Mutating a minibinder against a Symmachiella GAF domain protein

A tryptophan stands out in the target site, its broad ring offering both a nonpolar face and a hydrogen-bonding group. The site also holds prolines, alanines and leucines, along with several charged side chains. The target is a GAF domain-containing protein from Symmachiella, possibly just one domain of it, and the binder is a helical miniprotein of 79 residues. All structures and binding effects described here are computed, and none is measured.

Target sequence: MEQSSDLNPILSAFQKDLHAGTPPLDALRAILTATSGRAVGLWRRQDDTLLQIGFCTVDDMPAETHDAFAAATKHVPLNETGLGIVKAVQTAAPALADLDTQATVLETSATWLARFAARRSLAVPTLSNGTINGVLAVSTAKDLTPGHAEWDLICRLAAELGDLLPTSD

Starting binder sequence: NDDDDDEDDDDFAEQYYNLLPEDLEKAAKKLSRKEVKKILKFFKKVRRHYKKMGKKHKYAIFLRYYQERIDILEEVLAQ

Predicted complex (target, then binder):
Amino acid sequence: MEQSSDLNPILSAFQKDLHAGTPPLDALRAILTATSGRAVGLWRRQDDTLLQIGFCTVDDMPAETHDAFAAATKHVPLNETGLGIVKAVQTAAPALADLDTQATVLETSATWLARFAARRSLAVPTLSNGTINGVLAVSTAKDLTPGHAEWDLICRLAAELGDLLPTSD
Amino acid sequence: NDDDDDEDDDDFAEQYYNLLPEDLEKAAKKLSRKEVKKILKFFKKVRRHYKKMGKKHKYAIFLRYYQERIDILEEVLAQ
Repeated sequence: MEQSSDLNPILSAFQKDLHAGTPPLDALRAILTATSGRAVGLWRRQDDTLLQIGFCTVDDMPAETHDAFAAATKHVPLNETGLGIVKAVQTAAPALADLDTQATVLETSATWLARFAARRSLAVPTLSNGTINGVLAVSTAKDLTPGHAEWDLICRLAAELGDLLPTSD
Repeated sequence: NDDDDDEDDDDFAEQYYNLLPEDLEKAAKKLSRKEVKKILKFFKKVRRHYKKMGKKHKYAIFLRYYQERIDILEEVLAQ
């Protein structure tokens, strides 16, 4: 069980920026590389809202698409049931969104997947002391399912990230 | 065993992945026994996978999600 040693460079990058109070863009970009993802973000929970900590996309993402999603998810109420990041909090488990809404029934996420030129996204809650305090999510153009290396990477990162997230009010 | 690795069966089961427990139960009661068994096998496979990934306490909350859905589907099959 040596998962944390494989994650250290990414977790160190998260820790540096999160402790400095800056968006952890280097770590998020490393996730994009490691998952061949198209978009990745981190949100912190505050009461009934998810607050965006950082969001980045592949270099060839149209700036309009990047900026629209970053703006739309800067503050996300936890009643936005069509988003995977909200579903992950609601179920306290990894949430899977697919471009085909019949497959996963996350319609708002499916709309954004189409705009990202992605197929699937995975949103995984982060935990501190047994409490969900955030969500890490990635969107990919390839298949993404439990047991795939990319799925496992996001789950392992989220499991370590909860204790790194700011607790400030 | 070969049935556990069928990707068409997993694609089918994934349609039910995000459902809340009461919605999963409702949907499962409308499916054939064979279809319910495919979904059950999928959730058991995911549970087994998470048990292998690391220390149990880091994934305990996620295991509860899959265990709850396994229990629902087994109850449906028992009826």

Below, residues numbered up to 79 are the binder's, and all higher numbers are the target's. In the starting model, the binder's helix 1 brings E14 to target R120 and Y17 to P94, L96 and the tryptophan, W151. Helix 3 lies along the target from P146 to C155, while helix 4 covers T91 to P94 and the strand bearing V124, P125 and L127. Each mutant is compared with the parent sequence, meaning the best design so far.

1. Bearing the D11L mutation, the binder is predicted to bind the target with about unchanged strength. Neither aspartate nor leucine makes a lasting target contact from this helix 1 position, so the added nonpolar surface probably has nothing to bury against. The parent sequence keeps D11.

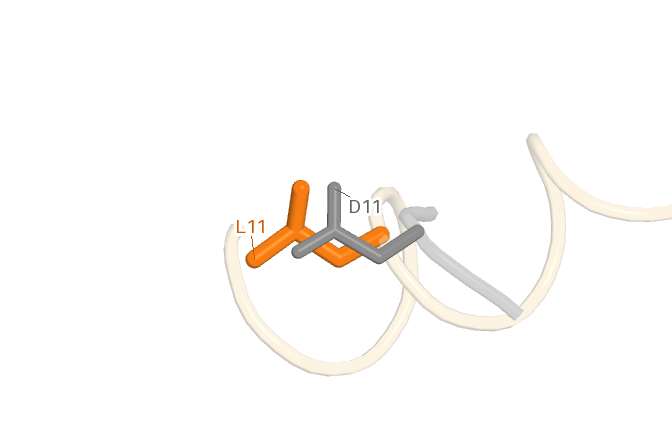
D11L, with the old side chain gray and the new one orange; target residues, blue in the close-ups, are too distant to be drawn here. Each close-up shows one of several predicted models, with close polar atoms joined by dashes; only those that persist from model to model count as bonds in the text.

2. The helix 4 mutation I61P in the binder is predicted to strengthen binding to the target. Isoleucine touches target A92 and L127, whereas proline keeps only A92, and binder M53 gains contact with R156. Proline restricts the backbone and may help position the helix, though the contacts alone do not explain the gain. I61P is carried forward.

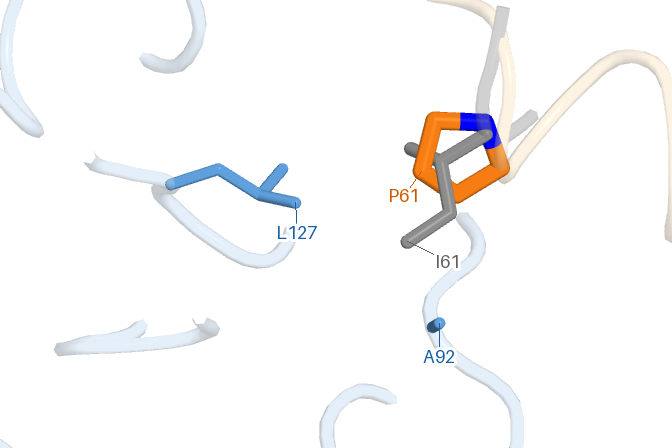
I61P beside target A92 and L127.

3. Predicted binding for the Y17R mutant is far weaker than for the parent sequence. The helix 1 tyrosine rests against target P94, A95, L96 and W151 and hydrogen-bonds to the P94 backbone. With arginine, the binder cannot be placed reliably, plausibly because a charge is costly to bury among such nonpolar neighbors. Y17 stays.

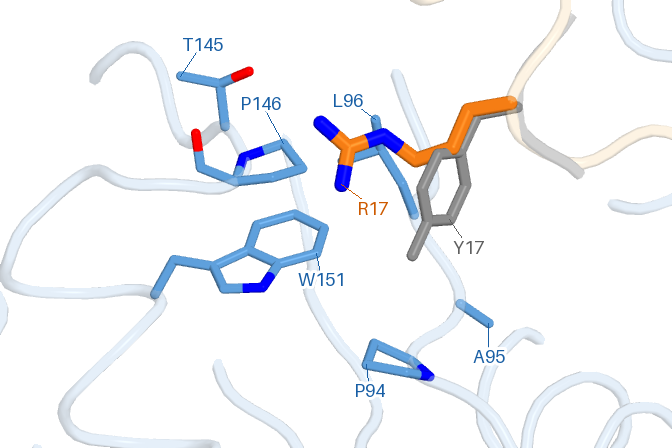
Y17R laid onto the parent's pose, with target P94, A95, L96, T145, P146 and W151.

4. The M53L mutant is set against the parent sequence, and its computed binding is about the same. Methionine reaches from helix 3 to target R156, while the shorter, branched leucine finds no stable partner. That contact therefore seems to contribute little. The mutation is not kept.

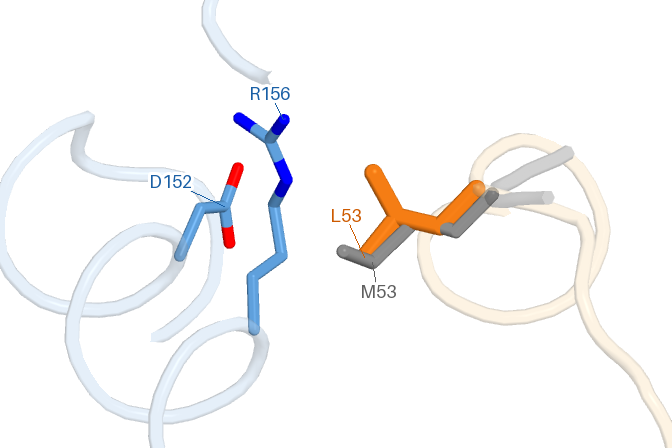
M53L with target D152 and R156.

5. With the F62G mutation, the binder is expected to bind far less strongly. The phenylalanine on helix 4 sits against target A92, A93, P94, V124 and P125, a nonpolar patch well suited to an aromatic ring. Glycine removes the ring and may also loosen the helix, and no dependable bound arrangement emerges. F62 is retained.

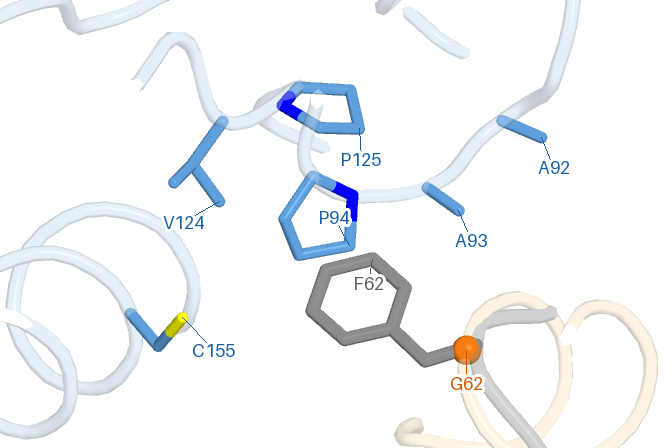
F62G laid onto the parent's pose, with target A92, A93, P94, V124, P125 and C155.

6. The paired mutations Y17I and Y65L in the binder greatly weaken predicted binding. I17 touches only target L96, giving up the tyrosine's backbone hydrogen bond and its contact with W151. On helix 4, L65 preserves the contacts with T91 and A93 and adds A92. Binder K55 also loses a salt bridge to E160. The losses at position 17 are suggestive, but neither mutation is tested alone, and both are dropped.

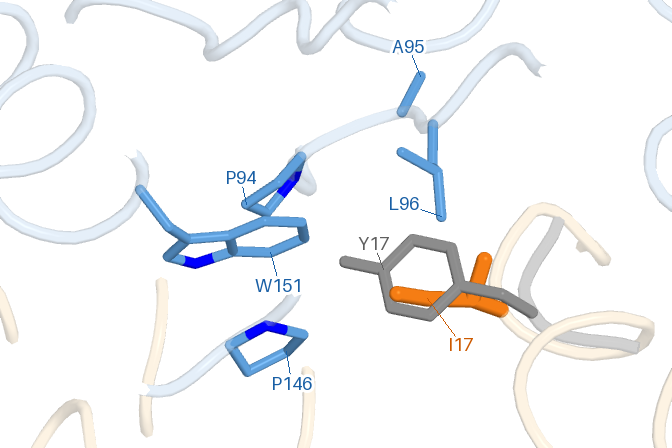
Y17I with target P94, A95, L96, P146 and W151.

7. Modelled binding strength for the Y17M mutant is higher than for the parent sequence. Methionine gives up target P94, A95 and L96, hydrogen bond included, but keeps W151 and reaches P146. Meanwhile binder Y59 replaces Y50 against C155. A flexible, uncharged chain may fit the proline and tryptophan rings better than rigid tyrosine, branched isoleucine or charged arginine. Y17M joins the parent sequence.

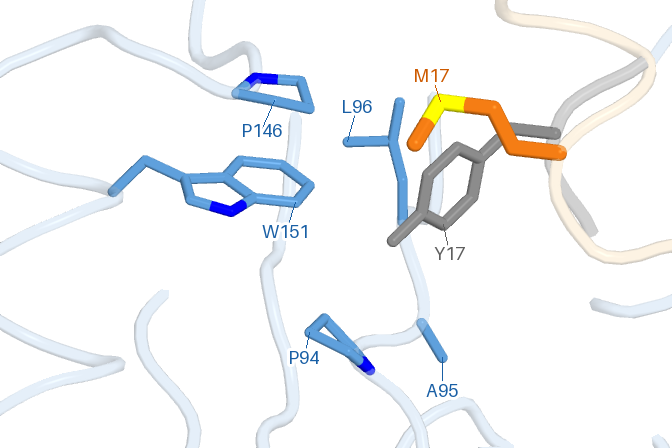
Y17M with target P94, A95, L96, P146 and W151.

8. Compared with the parent sequence, the L20F mutant shows much the same predicted binding. This loop leucine only grazes target K87 and T91, and phenylalanine settles more fully against Q90 and T91. Those polar neighbors may offer a nonpolar ring little reward for the extra contact. L20 remains.

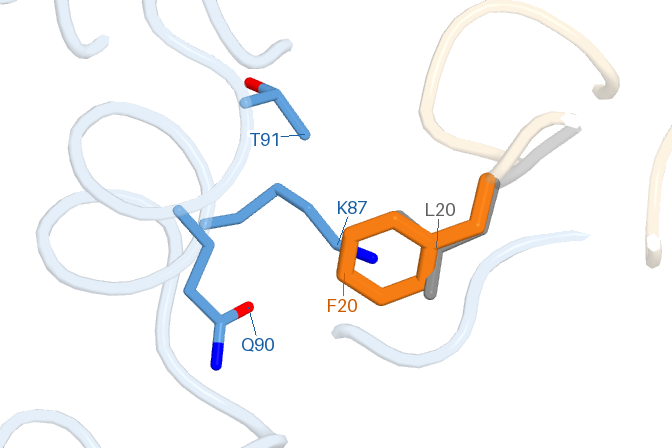
L20F near target K87, Q90 and T91.

9. Carrying Y65R, the binder is predicted to hold the target far less strongly. Tyrosine covers target T91 and A93, while arginine touches only A92. Elsewhere, binder H49 and Y50 lose their hydrogen bonds to D152 and W151, and M17 leaves P146. Trading the ring for a charged chain seems to disturb the fit well beyond helix 4. Y65 is kept.

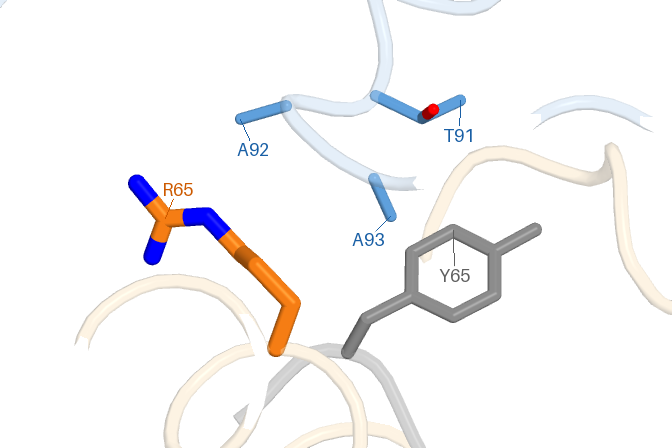
Y65R with target T91, A92 and A93.

10. The helix 4 mutation H57K in the binder sharply weakens computed binding. Neither histidine nor lysine holds a steady contact with the target. Binder M17 loses P146 and E14 gains L96, but these small changes do not explain so large a drop. An effect on the binder's own shape is possible. H57 stays.

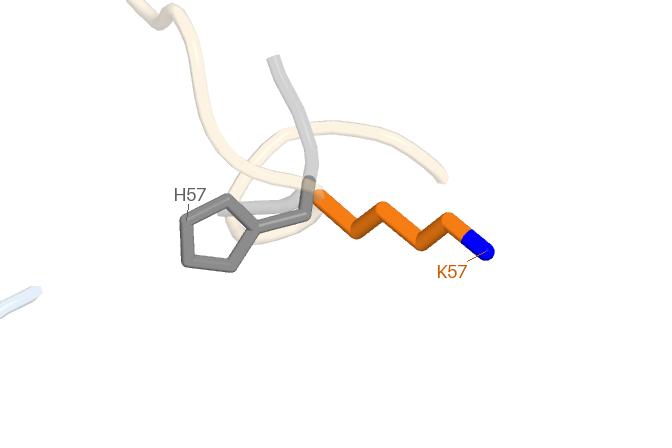
H57K, with no target residue near enough to draw.

11. Binding for the mutant combining Y59Q and F62I is predicted to be far weaker than for the parent sequence. Binder Y59 lies against target C155 and A159, and F62 covers the patch around P94. With both helix 4 rings replaced, the model finds no trustworthy placement. Lost nonpolar packing is a likely cause, although the two effects cannot be separated. Neither mutation is kept.

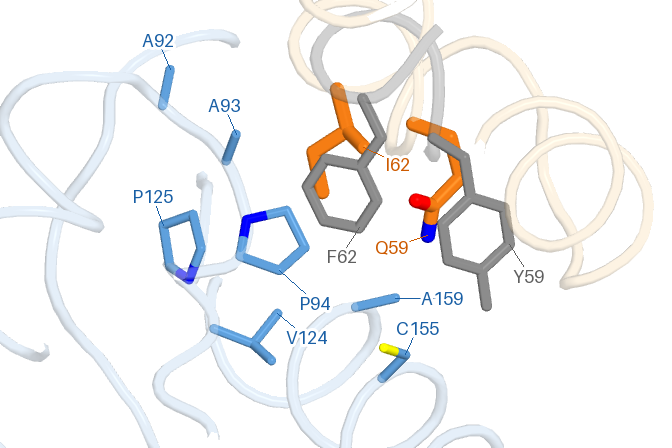
F62I and Y59Q with target A92, A93, P94, V124, P125, C155 and A159.

12. The mutant with H49Y and Y59F is set against the parent sequence, and its predicted binding is superior. On helix 3, histidine touches target G147 and hydrogen-bonds to D152. Tyrosine spreads across P146, G147 and W151 and bonds to the D152 backbone. F59 keeps the contacts with C155 and A159, which evidently need no hydroxyl. Broader coverage at 49 or a less polar ring at 59 could account for the gain, and both mutations are carried forward.

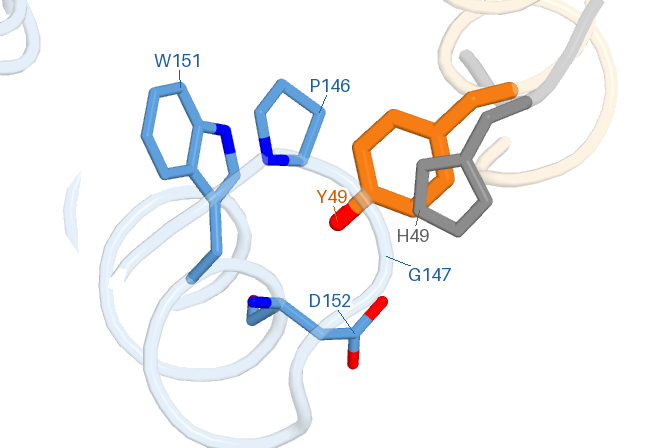
H49Y with target P146, G147, W151 and D152.

13. Bearing E14V and F62N, the binder is expected to bind much less strongly. Valine touches target L96 and R120 but cannot make glutamate's salt bridge to R120 or its hydrogen bond to T145. The small, polar N62 merely brushes A93 and P94. Uncovering that patch fits the F62G result, though E14V may contribute. Both mutations are discarded.

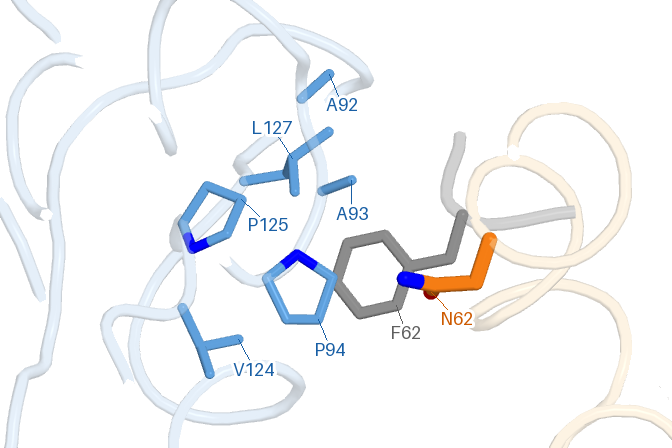
F62N with target A92, A93, P94, V124, P125 and L127.

14. The aromatic mutations E14Y and F62W in the binder greatly weaken modelled binding. Y14 keeps the hydrogen bond to target T145 and leans on L96 and R120 without a salt bridge. W62 retains most of phenylalanine's contacts, adds C155 and hydrogen-bonds to the A92 backbone. However, binder M17 loses P146, and N18 loses its hydrogen bond to K87. Either larger ring might crowd the interface, but the contacts give no clear explanation. The parent sequence is unchanged.

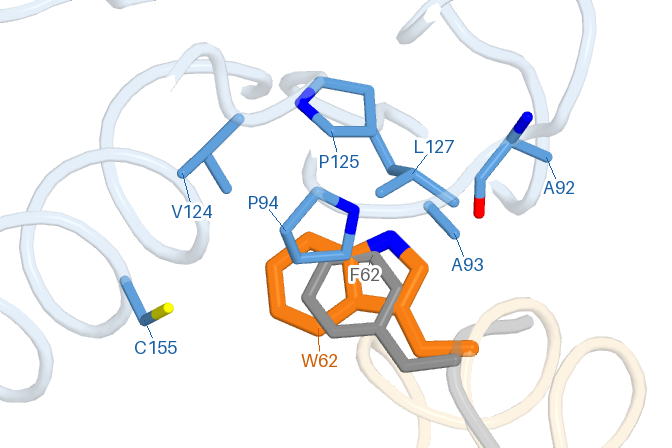
F62W with target A92, A93, P94, V124, P125, L127 and C155.

15. Predicted binding strength for the mutant with Y49F and F62I is far lower than for the parent sequence. The binder shifts on the target. F49, lacking the hydroxyl, loses the backbone hydrogen bond and moves from P146, G147 and W151 to D152, C155 and R156. I62 only skims the patch that phenylalanine covers, and binder Y50 loses its hydrogen bond to W151. Either mutation could drive the shift, and neither is kept.

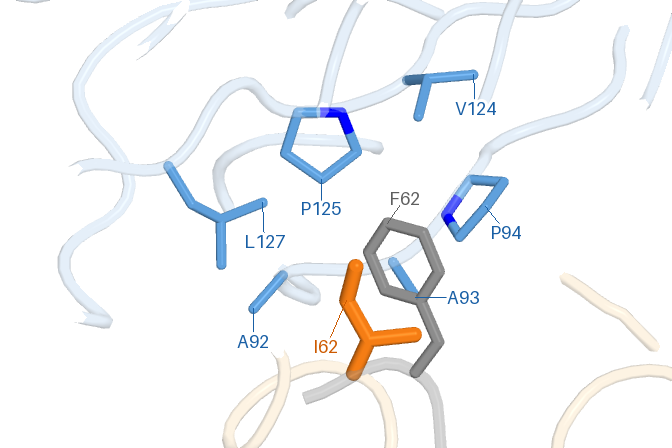
F62I with target A92, A93, P94, V124, P125 and L127.

16. When the Q15N mutant is set against the parent sequence, its computed binding is essentially indistinguishable. Both amides touch target A103 from helix 1, so shortening the side chain by one carbon appears to matter little. Q15 remains.

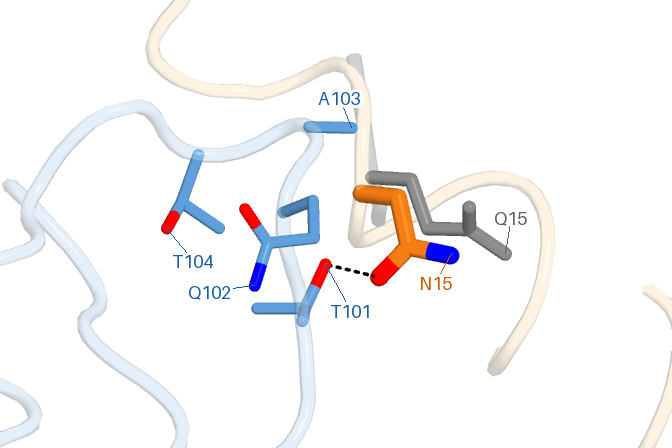
Q15N beside target T101, Q102, A103 and T104.

17. Bearing the E14K mutation, the binder is predicted to bind with roughly unchanged strength. Reversing the charge replaces the salt bridge to target R120 with a close approach of like charges. Yet lysine pairs with D143, hydrogen-bonds to T145 and the L144 backbone, and touches L96. These contacts plausibly offset the loss, since the target offers both charges here. E14 is retained.

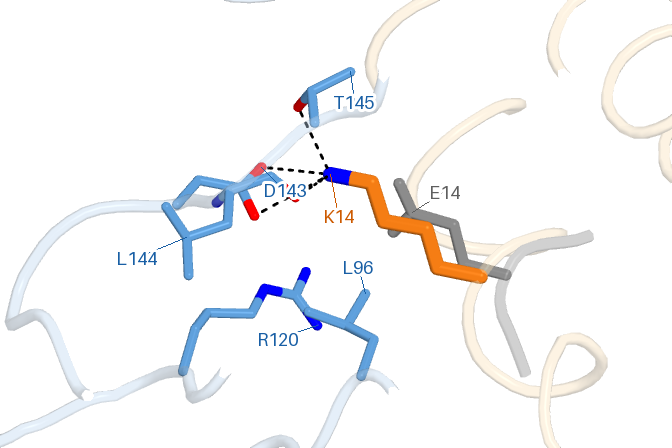
E14K with target L96, R120, D143, L144 and T145.

The best design carries Y17M, H49Y, Y59F and I61P. It is predicted to bind far better than the starting binder, and its interface is modelled with confidence.

Final binder sequence: NDDDDDEDDDDFAEQYMNLLPEDLEKAAKKLSRKEVKKILKFFKKVRRYYKKMGKKHKFAPFLRYYQERIDILEEVLAQ

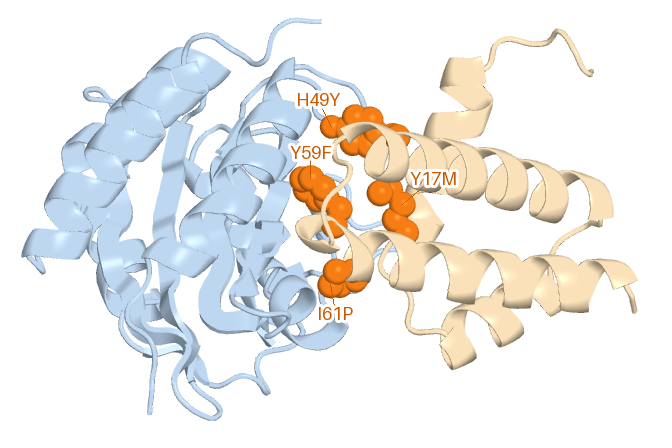
The final complex, with the target pale blue, the binder pale orange and the side chains that differ from the start as orange spheres.

For this target, the predictions favor well-fitted, uncharged side chains over two nonpolar areas. On the patch formed by target A92 to P94, V124 and P125, they favor phenylalanine at binder position 62, with tyrosine at 65 and proline at 61 nearby. Around target P146 and W151, they favor a flexible methionine at 17 and tyrosine at 49, the latter supported only together with phenylalanine at 59, which meets C155 and A159. Polar links complete the modelled interface: binder Y50 to W151, N18 to K87 and L96, K58 to D163, and E14 to R120 and T145, although lysine serves about as well at 14.

The predictions disfavor arginine at binder positions 17 and 65, lysine at 57, and replacement of F62. Every mutant lacking that phenylalanine fares far worse, though only glycine is tested alone. The mutations tried at 11, 15, 20 and 53 make little predicted difference, and added contact does not by itself promise a gain.